# Fitting an antibody to a CbbQ/NirQ/NorQ domain protein

The antibody Fv covers a surface of helices and loops on a CbbQ/NirQ/NorQ C-terminal domain-containing protein, mixing charged side chains with hydrophobic patches. All structures and binding effects here are computed, not measured.

Target: MLNEAFLERFPVTFEQEYPSTSIEQKILSKLCSDADFCKRLADWADIIRKTFYDGGIEEIISTRRLVHIVRAYNIFGDKAKAIQVCVNRFDDETKQAFLELYDKVDADFVMPVDETPTV

Starting design: VH: QVQLQESGAEVMKPGASVKISCKATGYTFTDYYMEWVKQRPGHGLEWIGEINPENGGTYYNEKFKGKATFTADTSSNTAYMQLSSLTSEDSAVYYCARELESEPYWGQGTTLTVSS VL: DIELTQSPATLSVTPGDSVSLSCRASQSVGMVLHWYQQKSHESPRLLIKYGKKLASGIPSRFSGSGSGTDFTLSINSVETEDFGMYFCQQDELLTVTFGGGTKLEIK

Predicted starting complex, target first:
């Protein structure tokens, strides 16, 4: 998880220009009863936005996109699947970066591995 | 490449219903939301809502709830919007668009004229 | 809903002029604001995404700046092909909204 020292490196105007993670979490919680997942998604999007501001990533994840993830989660019942479907539409570099950042905000997260050998 | 082909222009009487189609080619239809947008002269662009073709889930702008109904046919890769109880205020160009957030592709637009 | 207010409504310029178009949001949209061009009888065309990132195939005379509530689209040395309508769009929150547009026309 990001700490207060990291957040202090960003200017005050940066923080005022984004919805707070608590507001975003509240929006997601209206659509999803898994409060921990909603918090992780909001934290994830916040890190992505800060990384985009620093020039490390070429894309961001909007609140509306997080709503799409939650809606997919409600159908699949699988957090990893819901996140993967959302990020699969980005190029491989962006997708990998987004997945690595999610892993940092969710210590219990395990990416699904689907290996079904035919032999 | 990616193309969204909308159905042709329509002239309708008040009180009728119309169904506008949007046929998608050049990409996996179920991987992307389909969005619908209304454009009237003097009123700009208005987002009507969206459908997820994978599961049929729909989300509407409150202004258009009860007016618009979205469906999608994954066997023909075609999204549909039905507009009911037409009035002159429904006269507009209607666009389908593939996901307005990232790299949107737009249909050519369908002109609807509702005349009394 | 988030309201996007574009100004001016119309800009009349001569080719070669440089212009700036404004889009103001009623509440913060972070960086999730996009700019479109629309010419007569055509669908909208994405110019700028995330307030500042030039879309594929868009000439570098177009640029975007701003974040939060105040955004600007700039065109350095307007060309005849640039005349048309310009819209901003946000999709940060639950709904998608568009600005009313700025018409760029020849003087």
């Amino acid at each position: 998880m990001l700490n207060e020292a990291f957040l202090e490196r960003f200017p005050v105007t940066f923080e005022q220009e984004y919805p707070s993670t608590s507001i975003e979490q509240k929006i997601l919680s209206k659509l999803c009863s898994d409060a921990d997942f909603c918090k992780r998604l909001a934290d994830w999007a916040d890190i992505i936005r800060k990384t985009f501001y620093d020039g490390g990533i070429e894309e961001i994840i909007s609140t509306r996109r997080l709503v799409h993830i939650v809606r997919a989660y409600n159908i699949f019942g699988d957090k990893a699947k819901a996140i993967q479907v959302c990020v699969n539409r980005f190029d491989d570099e962006t997708k990998q970066a987004f997945l690595e950042l999610y892993d940092k905000v969710d210590a219990d997260f395990v990416m699904p591995v689907d290996e079904t050998p035919t032999v | 490449q990616v193309q969204l082909q909308e159905s042709g222009a329509e002239v309708m009487k008040p009180g009728a219903s119309v169904k506008i189609s949007c046929k998608a080619t050049g990409y996996t239809f179920t991987d992307y939301y389909m969005e619908w947008v209304k454009q009237r002269p003097g009123h700009g662009l208005e987002w009507i809502g969206e459908i997820n073709p994978e599961n049929g889930g729909t989300y509407y702008n409150e202004k258009f709830k009860g007016k618009a109904t979205f469906t999608a046919d994954t066997s023909s890769n075609t999204a549909y919007m039905q507009l009911s109880s037409l009035t002159s205020e429904d006269s507009a160009v209607y666009y389908c668009a593939r996901e307005l957030e990232s790299e949107p592709y737009w249909g050519q637009g369908t002109t609807l004229t509702v005349s009394s | 809903d988030i309201e996007l207010t574009q100004s001016p409504a119309t800009l009349s310029v001569t080719p070669g002029d440089s212009v700036s178009l404004s889009c103001r949001a009623s509440q913060s949209v972070g960086m999730v604001l996009h700019w479109y061009q629309q010419k007569s009888h055509e669908s909208p065309r994405l110019l700028i995404k995330y307030g500042k990132k030039l879309a594929s195939g868009i000439p570098s005379r177009f640029s975007g700046s701003g974040s939060g509530t105040d955004f600007t689209l700039s065109i350095n040395s307007v060309e005849t092909e640039d005349f048309g309508m310009y819209f901003c769009q946000q999709d940060e929150l639950l709904t998608v909204t568009f600005g009313g547009g700025t018409k760029l026309e020849i003087k």

Binder residues are marked HC (heavy chain) or LC (light chain); unmarked residues are the target's. Numbering is sequential along each chain. Each trial is compared with the parent sequence, the best design so far, which changes only when stated.

## Trial 1: LC K52I

Will LC K52I let the binder engage the target more strongly?

Prediction: No, about as strongly. Lysine and isoleucine both rest against F52, so this CDR-L2 position seems not to need its charge.

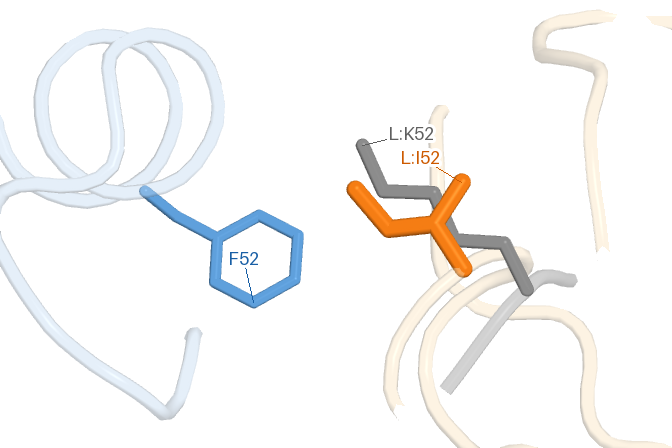
LC K52I beside F52, with the old side chain gray, the new one orange and target residues blue. The close-ups each come from a single predicted structure, whose polar contacts are dashed; the text goes by what most predictions agree on, which may be fewer bonds.

## Trial 2: LC M31N

Does LC M31N make the binder less effective?

Prediction: No, equally effective. In CDR-L1, asparagine keeps methionine's contacts with Y18 and F52 and adds a hydrogen bond to Y18, perhaps offsetting its lower hydrophobicity.

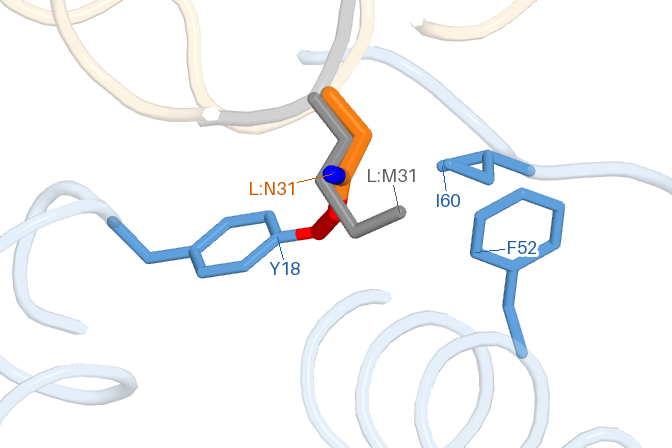
LC M31N with Y18, F52 and I60.

## Trial 3: LC L94F

With LC L94F, would binding suffer?

Prediction: No, it would hold steady. This CDR-L3 leucine lies against I27 and V67. Phenylalanine also reaches L31, but the extra hydrophobic contact brings no evident benefit.

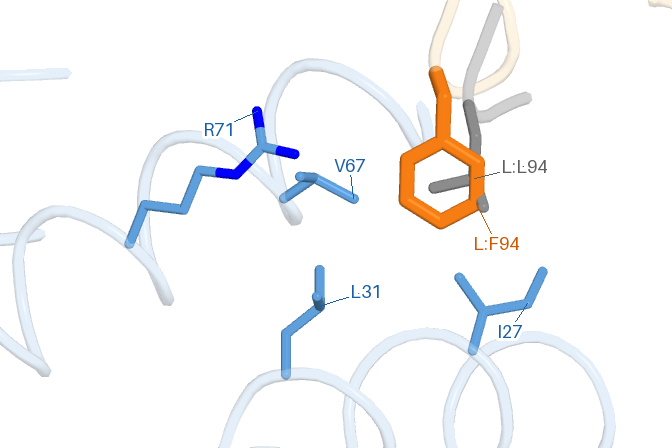
LC L94F with I27, L31, V67 and R71.

## Trial 4: LC L93Y

Will LC L93Y strengthen binding?

Prediction: Yes, it binds more strongly. In CDR-L3, leucine only grazes T63 and R64, whereas tyrosine meets I27, and LC M31 gains contact with I60. Better surface coverage may outweigh the lost hydrogen bond between LC S67 and E17. The mutation joins the parent sequence.

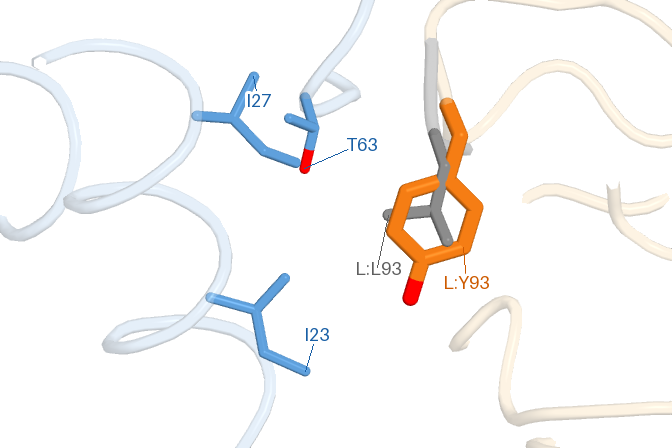
LC L93Y with I23, I27 and T63.

## Trial 5: HC Y32D + LC V32I + LC Y50W

Does HC Y32D + LC V32I + LC Y50W make the binder less effective?

Prediction: Yes, less effective. The CDR-H1 aspartate replaces ring contact with a salt bridge to R89, and the CDR-L1 isoleucine touches I60 as well as S62. In CDR-L2, tryptophan keeps I60 but loses tyrosine's contacts with F52 and E59, including the E59 hydrogen bond. That loss is a plausible cause, though no mutation is isolated.

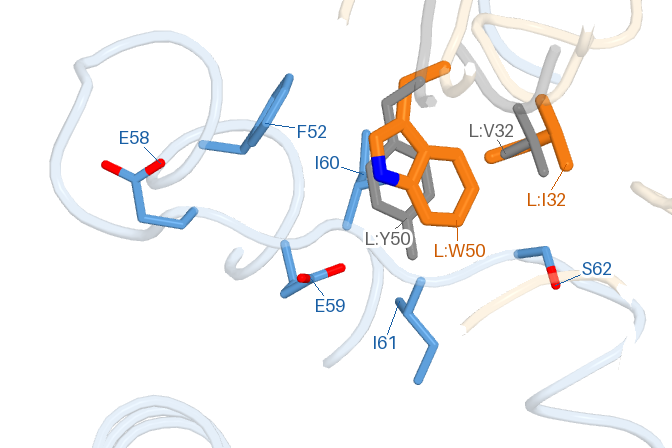
LC Y50W and LC V32I with F52, E59, I60 and S62.

## Trial 6: HC Y33W

Would binding suffer with HC Y33W?

Prediction: Yes, it would suffer. This CDR-H1 tyrosine sits against H68. Tryptophan also reaches R89, but HC E50 loses its salt bridge to R71 and LC M31 leaves I60. The larger ring may unsettle the fit.

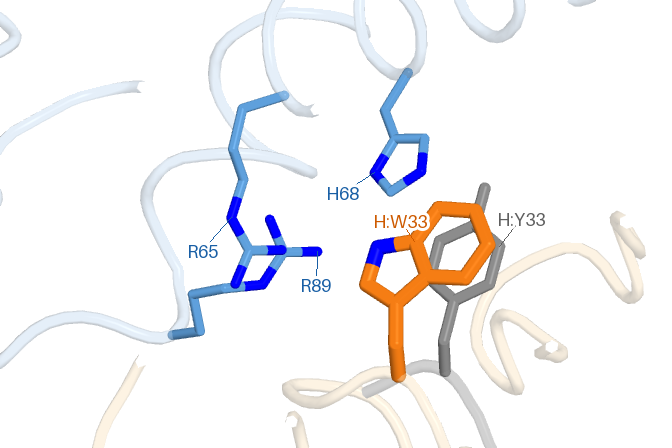
HC Y33W with R65, H68 and R89.

## Trial 7: HC Y33L

Will HC Y33L let the binder engage more strongly?

Prediction: No, less strongly. Leucine still touches H68, so local contacts do not explain the drop, and excess bulk cannot be this position's only hazard. Elsewhere, LC K53 loses its hydrogen bond to the E58 backbone.

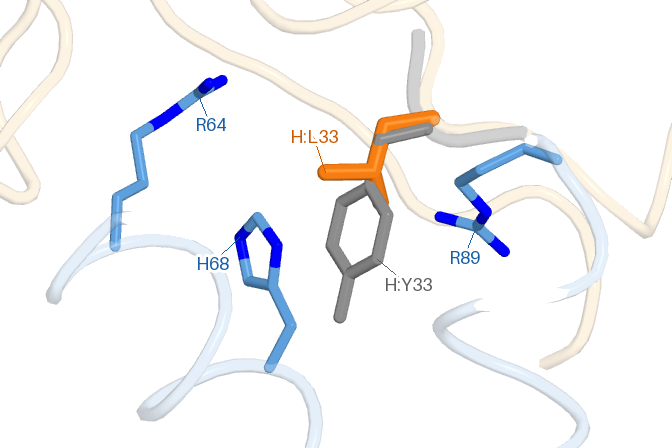
HC Y33L with R64, H68 and R89.

## Trial 8: HC Y33I + HC E54M + LC V32K

Does HC Y33I + HC E54M + LC V32K reduce the binder's effectiveness?

Prediction: Yes, it is less effective. Isoleucine keeps H68, the CDR-H2 methionine meets A72, and lysine trades S62 for I60. The salt bridge from HC E50 to R71 disappears. Blame cannot be assigned, but a more hydrophobic replacement for HC Y33 again accompanies a decline.

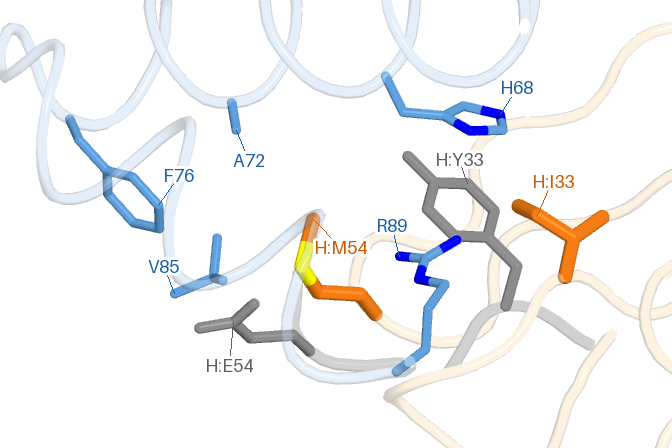
HC E54M and HC Y33I with H68, A72, F76, V85 and R89.

## Trial 9: LC E92Q

If LC E92Q were made, would binding suffer?

Prediction: No, it would improve. The CDR-L3 glutamate forms a salt bridge with R49 but lies near the like-charged E24. Glutamine gives up both, keeps the hydrogen bonds to T63 and R64, and contacts Y18. CDR-L1 also gains backbone hydrogen bonds with E17 and Y18. Relieving repulsion may be worth more than the salt bridge. The parent sequence now includes this mutation.

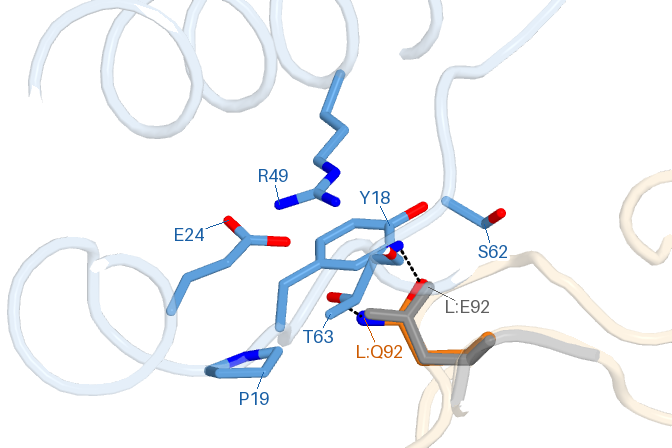
LC E92Q with Y18, E24, R49 and T63.

## Trial 10: HC D31N

Will HC D31N tighten binding?

Prediction: No, it binds about as strongly. Both side chains merely brush R89, so this CDR-H1 charge probably contributes little.

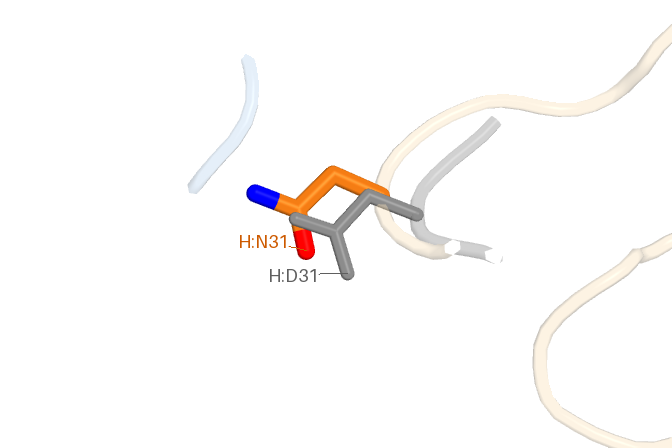
HC D31N, with no target residue close enough to draw.

## Trial 11: LC S28T

Does LC S28T make the binder less effective?

Prediction: No, equally effective. Threonine preserves the CDR-L1 serine's hydrogen bond to the E17 backbone and adds contact with Y18. Either small hydroxyl side chain appears adequate.

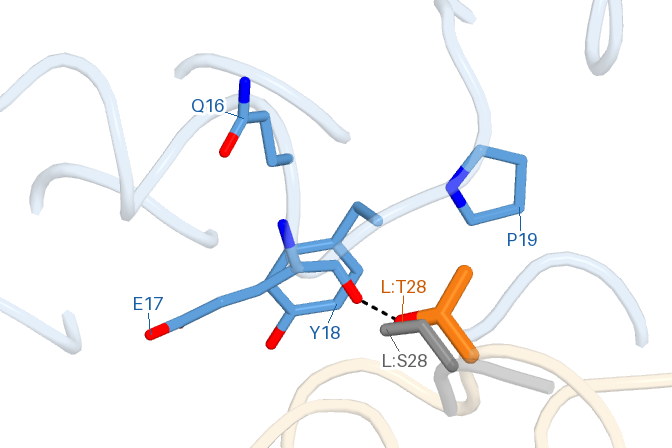
LC S28T with E17, Y18 and P19.

## Trial 12: LC L94T

Would LC L94T harm binding?

Prediction: No, it would hold steady. Threonine touches V67, as leucine does in the parent sequence. Together with the phenylalanine result, this suggests tolerance of varied sizes and polarities.

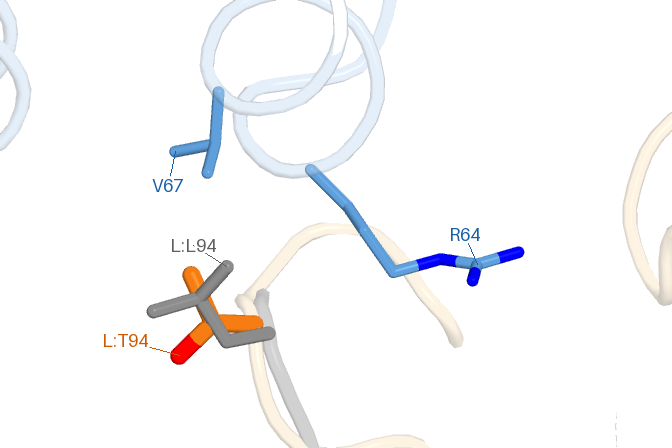
LC L94T with R64 and V67.

## Trial 13: LC Y93H

Will LC Y93H let the binder engage more strongly?

Prediction: No, about as strongly. Tyrosine now rests on P19. Histidine loses that contact and only skims R64, while LC D91 gains a backbone hydrogen bond to S62. Both rings serve, so no particular contact clearly explains the earlier gain over leucine.

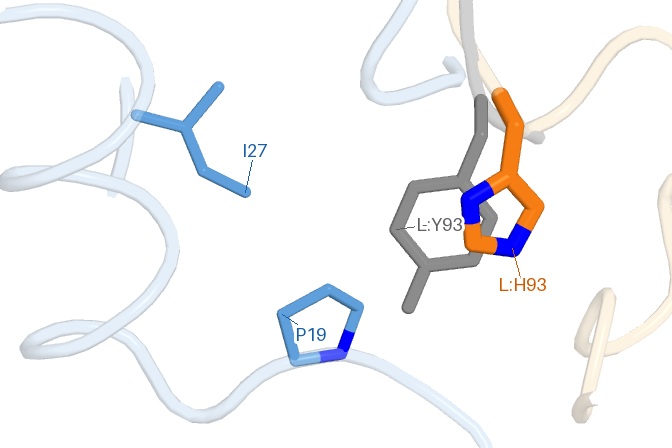
LC Y93H with P19 and I27.

## Trial 14: HC Y33E + HC E54L + HC E99D

Does HC Y33E + HC E54L + HC E99D make the binder less effective?

Prediction: No, more effective. HC E33 keeps tyrosine's H68 contact, adds a hydrogen bond there, and forms salt bridges with R65 and R89. HC L54 lies against F76 and V85, where glutamate hardly reached F76. In CDR-H3, the shorter HC D99 retains the salt bridges to R65 and R89.

Nearby, HC Y32 gains a hydrogen bond to the R89 backbone and HC S102 meets F90. Matching acid to arginine and leucine to a hydrophobic patch plausibly helps, but individual credit is unknown. All three mutations enter the parent sequence.

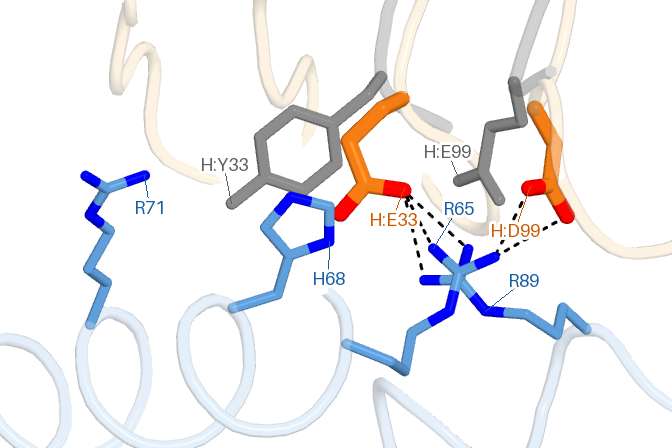
HC Y33E and HC E99D with R65, H68, R71 and R89.

## Trial 15: HC Y32F

With HC Y32F, would binding suffer?

Prediction: No, it would hold steady. Phenylalanine stays against R89 without the hydrogen bond to its backbone, suggesting that bond is dispensable.

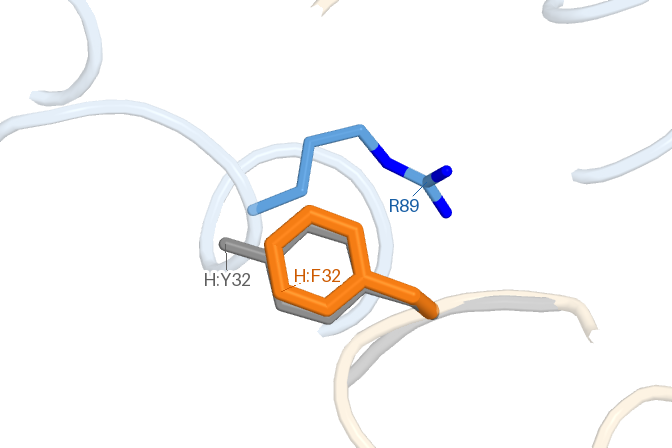
HC Y32F with R89.

## Trial 16: LC Y50Q

Will LC Y50Q strengthen binding?

Prediction: No, it binds less strongly. Glutamine keeps the E59 hydrogen bond and I60 contact but no longer lies against F52 or E59, and neighboring LC K52 also leaves F52. As the tryptophan trial hinted, tyrosine's particular fit seems to matter; the hydrogen bond alone appears insufficient.

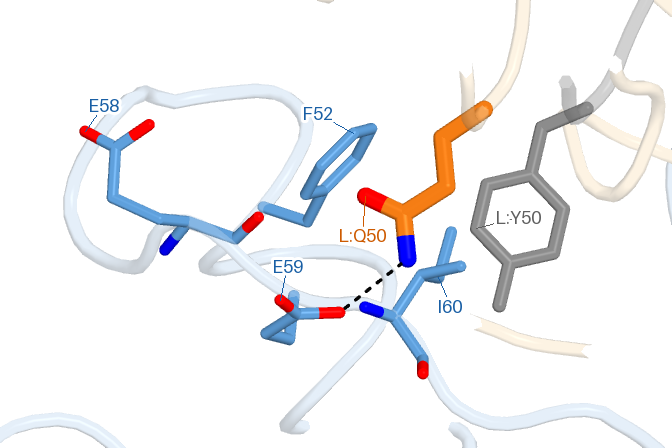
LC Y50Q with F52, E58, E59 and I60.

## Trial 17: HC Y32A

Does HC Y32A make the binder less effective?

Prediction: No, equally effective. Alanine gives up the hydrogen bond and nearly all contact with R89, while LC Y50 gains a hydrogen bond to the I60 backbone. Even the ring seems optional in this parent sequence.

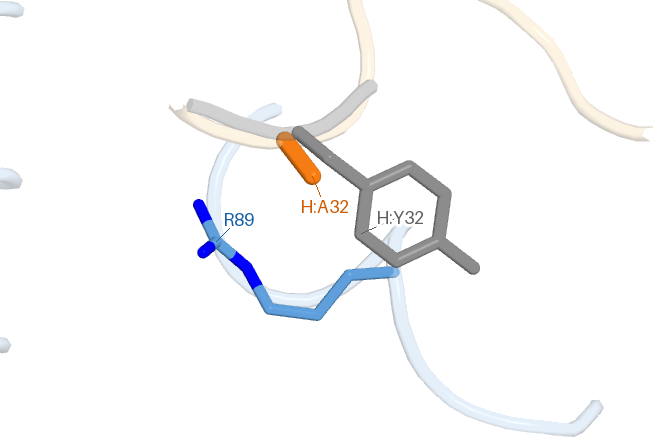
HC Y32A with R89.

## The resulting design

The best design comes from trial 14 and carries HC Y33E + HC E54L + HC E99D + LC E92Q + LC L93Y. It is predicted to bind far better than the start, with a confidently modelled interface.

Final design: VH: QVQLQESGAEVMKPGASVKISCKATGYTFTDYEMEWVKQRPGHGLEWIGEINPLNGGTYYNEKFKGKATFTADTSSNTAYMQLSSLTSEDSAVYYCARDLESEPYWGQGTTLTVSS VL: DIELTQSPATLSVTPGDSVSLSCRASQSVGMVLHWYQQKSHESPRLLIKYGKKLASGIPSRFSGSGSGTDFTLSINSVETEDFGMYFCQQDQYLTVTFGGGTKLEIK

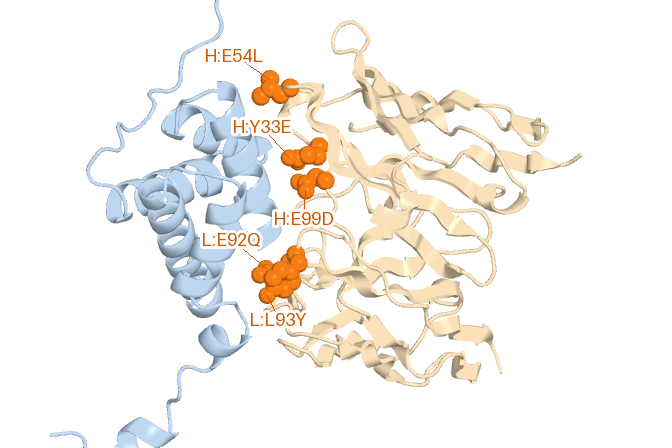
The final complex, with the target pale blue, the binder pale orange and side chains that differ from the start as orange spheres.

## What this target wants

The predictions favor acidic side chains facing the target's arginines: HC E33, HC D99 and HC E101 at R65, the first two also at R89, and HC E35, HC E50 and LC D91 at R64. Hydrophobic HC L54 suits F76 and V85. These assignments rest on modelled contacts and a combined trial, not on individual tests.

Single mutations support tyrosine at LC 50, spanning F52, E59 and I60; neutral, polar glutamine at LC 92; and tyrosine or histidine at LC 93. HC 31 and 32 and LC 28, 31, 52 and 94 tolerate the single substitutions tried.

The predictions argue against an acid near E24, against tryptophan or leucine at HC 33, and against giving up LC Y50's fit. An added contact alone does not ensure better predicted binding.